Engineer: An arginine juts from a helical patch on our target, the bacterial heme-degrading monooxygenase HmoA, and an 86-residue minibinder is modelled against that patch.

The target sequence is MIHIWATVEIGDLEKFVGVFATAGARARRQHGSRSSRVFAVPGDPSQVRVLFEWDSREAFEGFLNDPEVRATMQSSGTVGRPDFLFLDALADLPG

The starting binder is MLSLAERFFKVYLAVVAGDKGWKKQLEKEIKKFKKEYKDNPKKKLFLAVIKDFFKYGDKKVKEDVTDIDSEHLFEILKNAEKILSR

Predicted complex (target, then binder):
């Protein structure tokens, strides 16, 4: 299992979340996503951050290469290609 | 009392069943939600998910796409409900 920090530029937050939570959720589940946490950037409505948990890097790359996923990202108003930072989990800590 | 997710999932079951009154049921639930959450700063975000949920769900039924995963669809609604939490 891996973590991915995505930096995403968007046109409309409601449009992005609406698609991300519905068609996006189905596509991610089909490709081995375990969870997604979405963050707004205060003062910048064009920017979103997503923290993903994925089964593997190979599963995530398969997700990105799926033409249906590309169509879904376009329908969400995502501008350009998101930046992805691959992360290893170190610890889950309280507080 | 039904949770918010259960209320909208019940409307979705009407879509799956071919109940032609489902759009009126959805409008009624949205109106009720707007009264209940009038002061919630994320009510529009929740509604954006609900709108896409029913657009997505209706499209799947019309396309006769294989196995509708009811558990996953309910999970989507439960996660949408969490948007309203602070």
């Amino acid at each position: 299992m891996i973590h991915i920090w995505a930096t995403v530029e968007i046109g409309d937050l409601e449009k992005f979340v609406g698609v991300f939570a519905t068609a996006g959720a189905r596509a991610r589940r089909q490709h081995g996503s375990r969870s997604s946490r979405v963050f707004a950037v205060p003062g910048d409505p064009s920017q979103v951050r997503v923290l993903f948990e994925w089964d593997s890097r190979e599963a995530f790359e398969g997700f990105l290469n799926d033409p249906e996923v590309r169509a879904t990202m376009q329908s969400s108003g995502t501008v350009g290609r998101p930046d992805f930072l691959f992360l290893d989990a170190l610890a889950d800590l309280p507080g | 009392m039904l949770s918010l997710a259960e209320r909208f999932f019940k409307v979705y079951l009407a879509v799956v069943a071919g109940d032609k009154g489902w759009k009126k049921q959805l409008e009624k639930e949205i109106k009720k939600f707007k009264k209940e959450y009038k002061d919630n700063p994320k009510k529009k975000l929740f509604l954006a998910v609900i709108k896409d949920f029913f657009k997505y769900g209706d499209k799947k039924v019309k396309e006769d796409v294989t196995d509708i995963d009811s558990e996953h669809l309910f999970e989507i609604l439960k996660n949408a409900e969490k948007i309203l939490s602070r």

How do they meet?

Analyst: Every structure and binding effect here is computed rather than measured, and may be mistaken. That arginine is target Arg26. The binder's third helix runs along the target from Glu14 to Arg26, while its fourth helix lies against Thr22, Ala25 and Arg29.

Engineer: Call the best design so far the parent, and compare each step with it. The first substitution is A48H, in the third helix, where binder Ala48 rests against target Glu14. What happens?

Analyst: The variant is far less likely to bind, by the model, and has no reliable placement on the target. The helices probably sit too close here to admit a histidine ring. Ala48 stays.

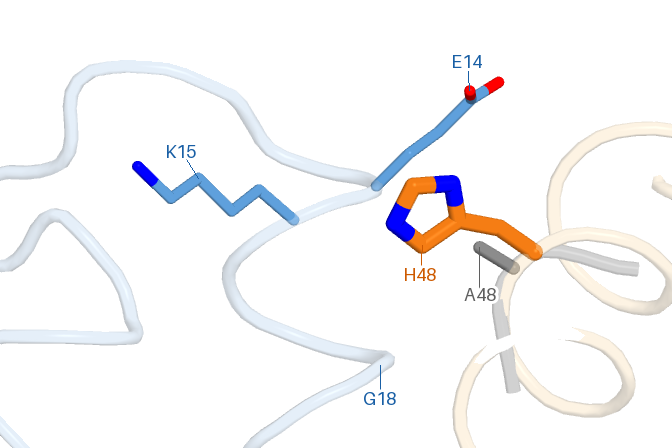
A48H is shown near target Glu14, Lys15 and Gly18, with the old side chain gray, the new one orange and target residues blue. Only one of the repeated predictions is pictured each time, with dashes for its possible hydrogen bonds; the discussion ignores those that don't recur across predictions.

Engineer: One turn earlier, binder Lys44 only grazes target Glu14. What does K44I do?

Analyst: Predicted affinity is about the same. Isoleucine settles against Glu14, but binder Asp52 loses its hydrogen bond to the backbone of target Val19, and binder His72 leaves target Ala25. The gain and losses may cancel, and the parent stands.

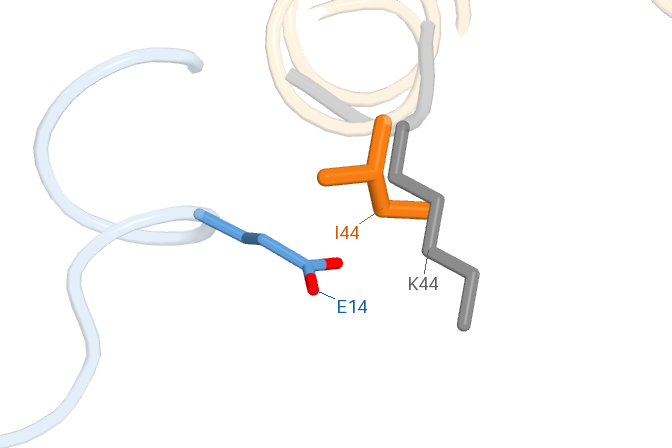
K44I is shown beside target Glu14.

Engineer: In the fourth helix, His72 touches target Ala25 and hydrogen-bonds to Arg29, while binder Ile76 lies on target Thr22 and Ala25. How does H72D/I76F fare?

Analyst: The modelled interface deteriorates sharply, leaving no dependable pose. Aspartate may be too short to replace histidine, or phenylalanine too bulky for the isoleucine's space. This step cannot separate the two, and neither is kept.

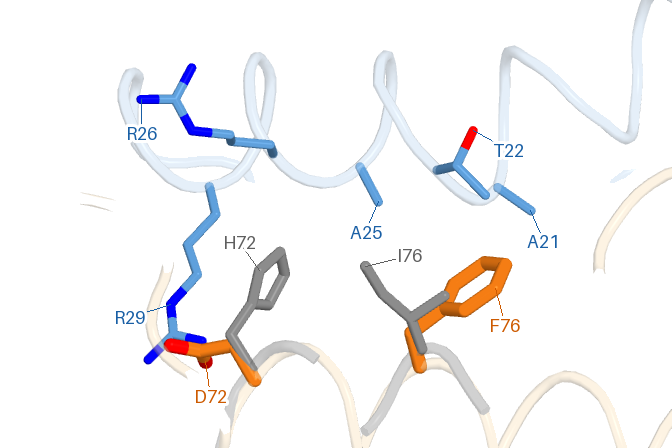
H72D/I76F is laid onto the parent's pose, near target Thr22, Ala25, Arg26 and Arg29.

Engineer: K60Q/H72R changes that histidine along with third-helix Lys60, which lies against target Arg26 despite their like charges. What is the result?

Analyst: This is expected to be a weaker binder, and its position on the target is uncertain. An arginine at 72 could be repelled by target Arg26 and Arg29, though losing the lysine's packing may also matter. The parent is unchanged.

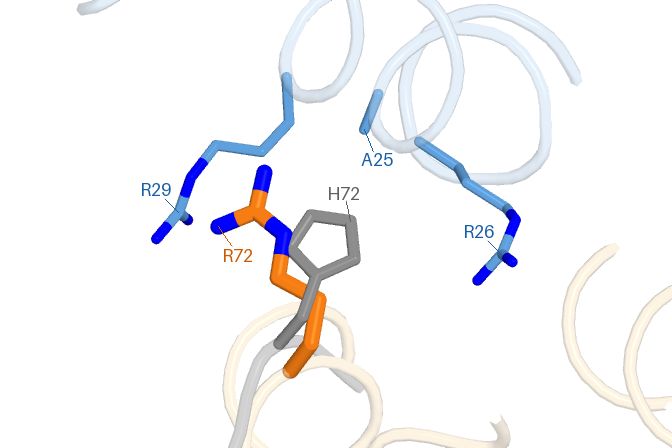
H72R is shown with target Ala25, Arg26 and Arg29.

Engineer: And H72N alone, putting a neutral amide where the histidine meets target Ala25 and Arg29?

Analyst: It is predicted to be harmful, so His72 remains. There is no trustworthy pose to read contacts from, but asparagine, although it can hydrogen-bond, may lack the reach to lie along Arg29.

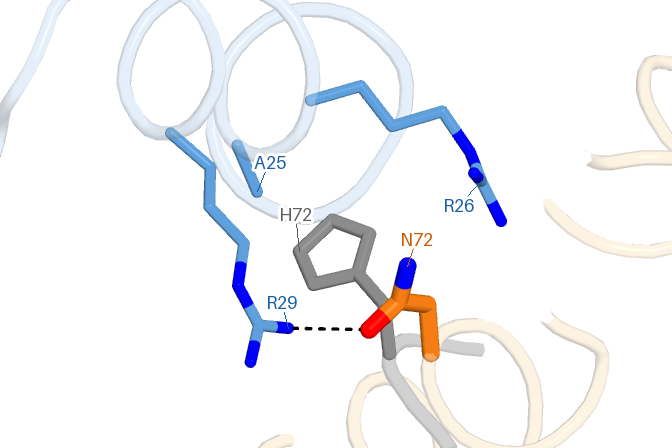
H72N is shown near target Ala25, Arg26 and Arg29.

Engineer: Tyr56, in the binder's third helix, touches target Ala23 and Arg26 and hydrogen-bonds to the arginine. What about Y56D?

Analyst: The modelled interface improves, and this becomes the parent. Asp56 itself makes no steady target contact. Binder Phe53 now meets target Thr22, and binder Asp52 leans on Val19, trading its hydrogen bond to that backbone for one to Thr22. Binder His72 loses touch with Ala25. Removing the large ring may let the helix settle differently, and a negative charge plausibly suits the neighborhood of Arg26.

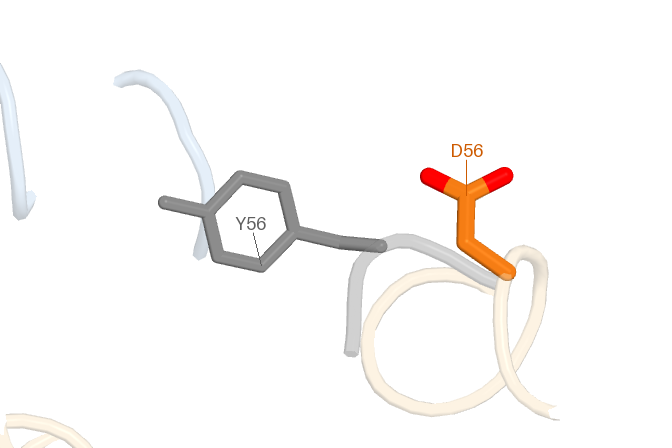
Y56D is shown with the old binder laid onto the new pose, and no target residue close enough to draw.

Engineer: In this parent, Lys44 rests on target Glu14, and Asp52 covers target Gly18, Val19 and Thr22. What comes of K44R/D52Q?

Analyst: Predicted affinity is much higher, and both substitutions are carried forward. Arg44 keeps the packing and adds a salt bridge to Glu14. Gln52 covers the same residues without the hydrogen bond to Thr22, and binder Phe53 slips off that threonine. The salt bridge may be responsible, or a neutral amide may be easier to bury than a carboxylate, but neither can take the credit alone.

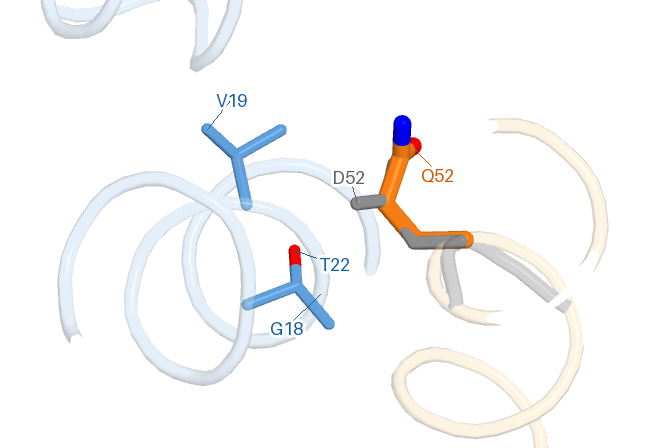
D52Q is shown against target Gly18, Val19 and Thr22.

Engineer: Binder Ala48 still sits against target Glu14. How does A48P compare?

Analyst: It is predicted to be very harmful, with no credible bound arrangement. Proline lacks the backbone hydrogen that a helix uses for bonding, so it probably distorts the third helix just where it meets the target. The alanine is retained.

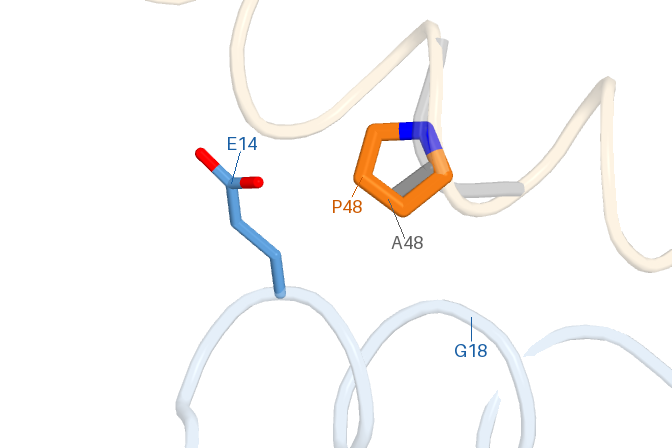
A48P is shown beside target Glu14 and Gly18.

Engineer: Leu45, on the same helix, nestles against target Leu13, Glu14 and Val17. What does L45M give?

Analyst: Lower predicted affinity, so leucine stays. Methionine touches the same residues, and the contacts don't explain the difference. Perhaps branched leucine fills the space better than a more flexible chain.

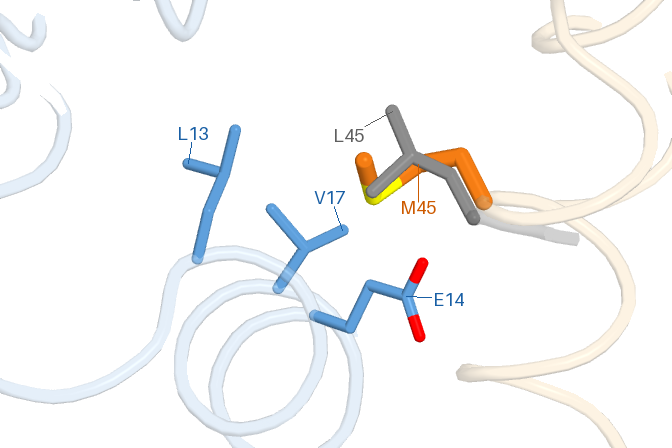
L45M is shown with target Leu13, Glu14 and Val17.

Engineer: Take Q52N/D69N. Binder Gln52 lies over target Gly18, Val19 and Thr22, and Asp69, in a binder loop, forms a salt bridge with target Arg29.

Analyst: By the model, that variant is less likely to bind, and it is set aside. Asn52 keeps the same neighbors, whereas Asn69 has no lasting contact. The cost could come from the lost charge, from a looser fit of the shorter amide at 52, or from both.

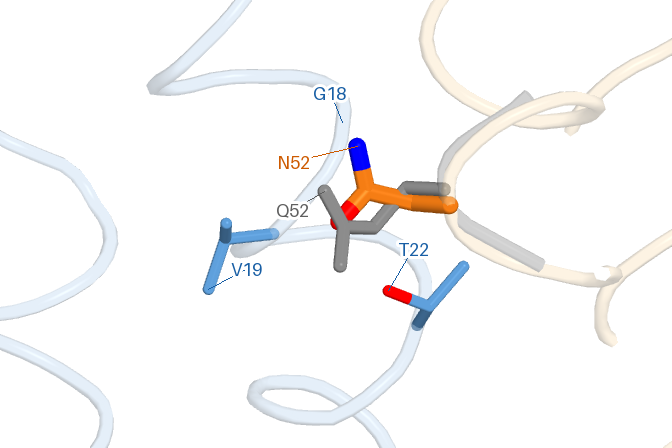
Q52N is shown near target Gly18, Val19 and Thr22.

Engineer: Leu73, in the fourth helix, has no steady contact with the target. What follows from L73E?

Analyst: It is predicted to be helpful and joins the parent. Glu73 forms a salt bridge with target Arg26, and binder Asp56 now does too. Binder Phe53 returns to target Thr22, while Ile76 shifts from Thr22 toward Ala25. Binder Asp69 loses its bridge to Arg29, and binder Arg86 is no longer close to the like charge of target Arg37. The likely benefit is that Arg26 now has acidic partners from both helices.

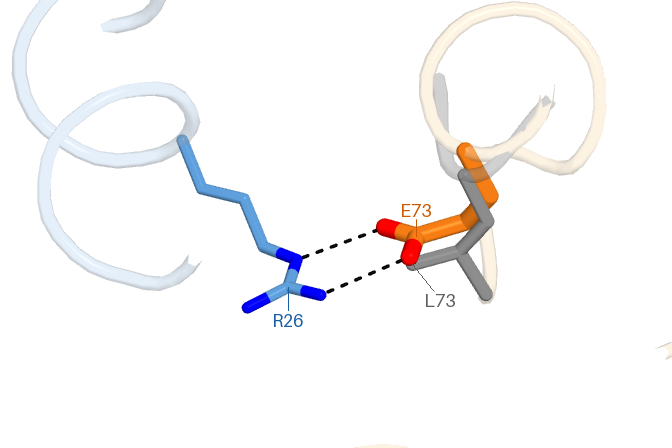
L73E is shown with target Arg26.

Engineer: Binder Ile76 now lies against target Ala25 and Arg26. What is the effect of I76A?

Analyst: A much weaker binder is expected. Alanine makes no stable contact, and the binder also loses the Phe53 packing against Thr22 and the Asp56 bridge to Arg26. Isoleucine seems to supply nonpolar bulk that steadies the surrounding interface, and it is kept.

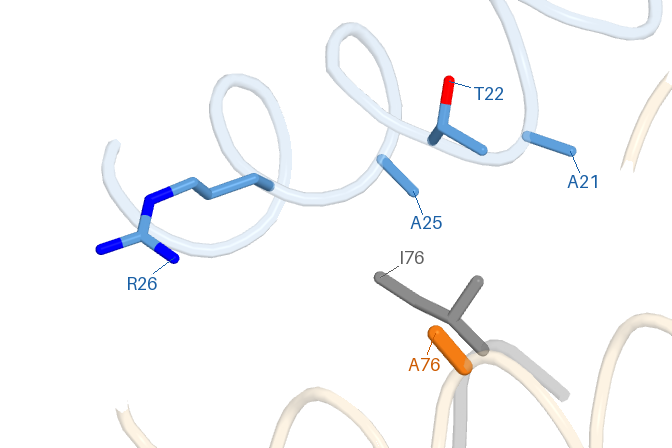
I76A is shown near target Ala21, Thr22, Ala25 and Arg26.

Engineer: S70P/H72F alters the early part of the fourth helix. Ser70 has no steady partner on the target, and His72 currently touches target Arg26 and Arg29. How does it go?

Analyst: The pair is predicted to be harmless but no gain, so the parent holds. Pro70 stays clear of the target, and Phe72 lies across Ala25, Arg26 and Arg29. Target Arg29 exchanges a salt bridge with binder Glu75 for one with Asp69, and binder Ile76 moves from Ala25 to Thr22. Phenylalanine apparently can stand in for histidine's packing, and proline is often tolerated near the start of a helix.

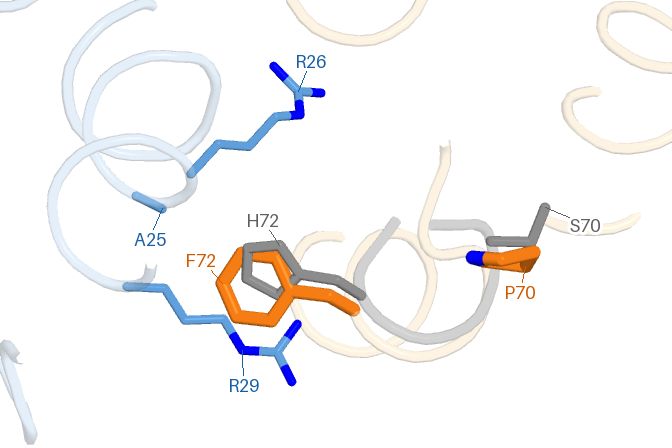
S70P/H72F is shown with target Ala25, Arg26 and Arg29.

Engineer: What about K60Y/H72E? Binder Lys60 sits near the like charge of target Arg26, and His72 lies on that arginine and Arg29.

Analyst: The modelled interface is about as good as before, and the pair is not adopted. Tyr60 rests against Arg26 and hydrogen-bonds to it, while Glu72 touches both arginines. However, binder Phe53 leaves Thr22, Glu75 loses its bridge to Arg29, and Ile76 again swaps Ala25 for Thr22. Those changes may offset each other.

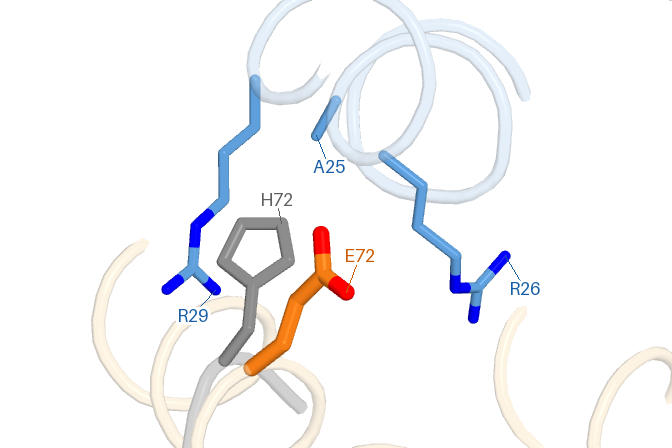
H72E, from K60Y/H72E, is shown near target Ala25, Arg26 and Arg29.

Engineer: Third-helix Phe53 contacts target Thr22, and loop residue Asp69 now just brushes target Arg29. What does F53S/D69E do?

Analyst: Predicted affinity is lower, and neither substitution is kept. Ser53 hardly reaches Thr22. Glu69 bridges to Arg29, but binder Glu75 gives up its own bridge, and Ile76 slides from Ala25 to Thr22. Plausibly the ring's packing is lost while one salt bridge merely replaces another, though the two effects are not isolated.

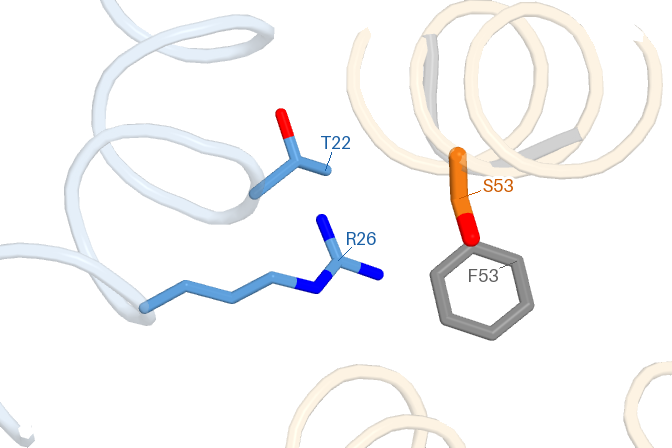
F53S is shown beside target Thr22 and Arg26.

Engineer: And H72E by itself, replacing the histidine that lies against target Arg26 and Arg29?

Analyst: Expected binding is essentially unchanged, as is the parent. Glu72 touches both arginines and forms a salt bridge with Arg29, while binder Glu75 loses its bridge and Ile76 makes the same shift to Thr22. Arg29 appears to change partners without any net gain.

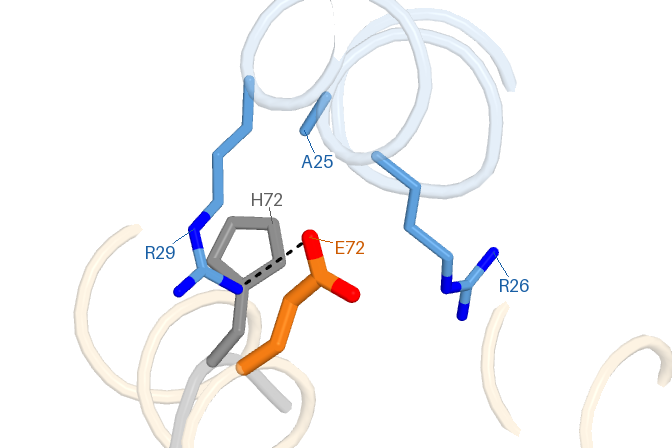
H72E alone is shown with target Ala25, Arg26 and Arg29.

Engineer: Binder Glu73 pairs with the charge of target Arg26. How does E73W fare?

Analyst: The modelled interface deteriorates badly, so Glu73 stays. Tryptophan only skims Arg26. Binder His72 gains a hydrogen bond to Arg29, but Phe53 comes off Thr22, and Ile76 leaves Ala25 and Arg26 for Thr22. Since leucine also does less well here than glutamate, the position probably calls for negative charge over hydrophobic bulk.

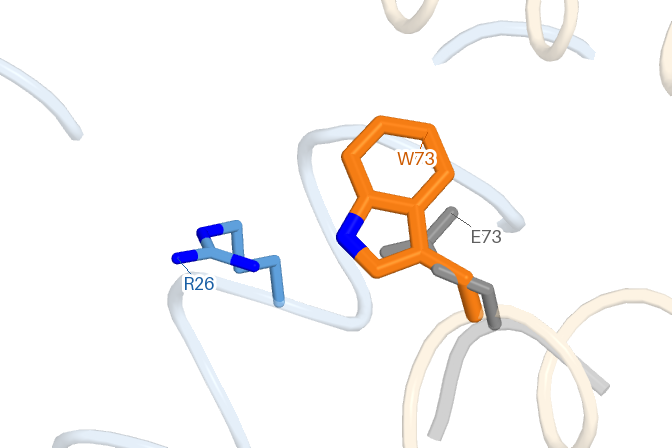
E73W is shown beside target Arg26.

Engineer: Which design comes out best overall?

Analyst: The one carrying K44R/D52Q/Y56D/L73E. It is expected to be a far stronger binder than the start, and its interface is predicted with confidence.

Its sequence is MLSLAERFFKVYLAVVAGDKGWKKQLEKEIKKFKKEYKDNPKKRLFLAVIKQFFKDGDKKVKEDVTDIDSEHEFEILKNAEKILSR

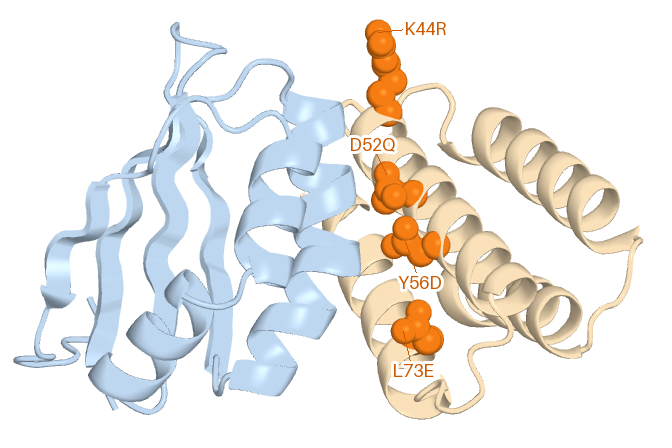
The whole final complex is shown with the target pale blue, the binder pale orange and the side chains of K44R/D52Q/Y56D/L73E as orange spheres.

Engineer: So what does this target want from a binder?

Analyst: The predictions favor complementary charges at both ends of the patch, with close packing between them. At one end, binder Arg44 pairs with target Glu14. At the other, binder Asp56 and Glu73 flank target Arg26, and Glu75 pairs with target Arg29, where switching acidic partners brings no evident gain.

Between those ends, they favor leucine at binder position 45, a small alanine at 48, and isoleucine at 76 against target Ala25 and Arg26. Binder Val49 covers target Val17 and Ala21, though no step varies it. Binder Gln52 and Phe53 lie by target Thr22, but their support, like that for Arg44, comes from paired substitutions. Position 72 accepts histidine, glutamate or, alongside S70P, phenylalanine, while the shorter asparagine fares poorly in the starting design.

The predictions argue against a bulky ring or proline at 48, methionine at 45, shrinking the side chain at 76, and a hydrophobic residue in place of the acid at 73.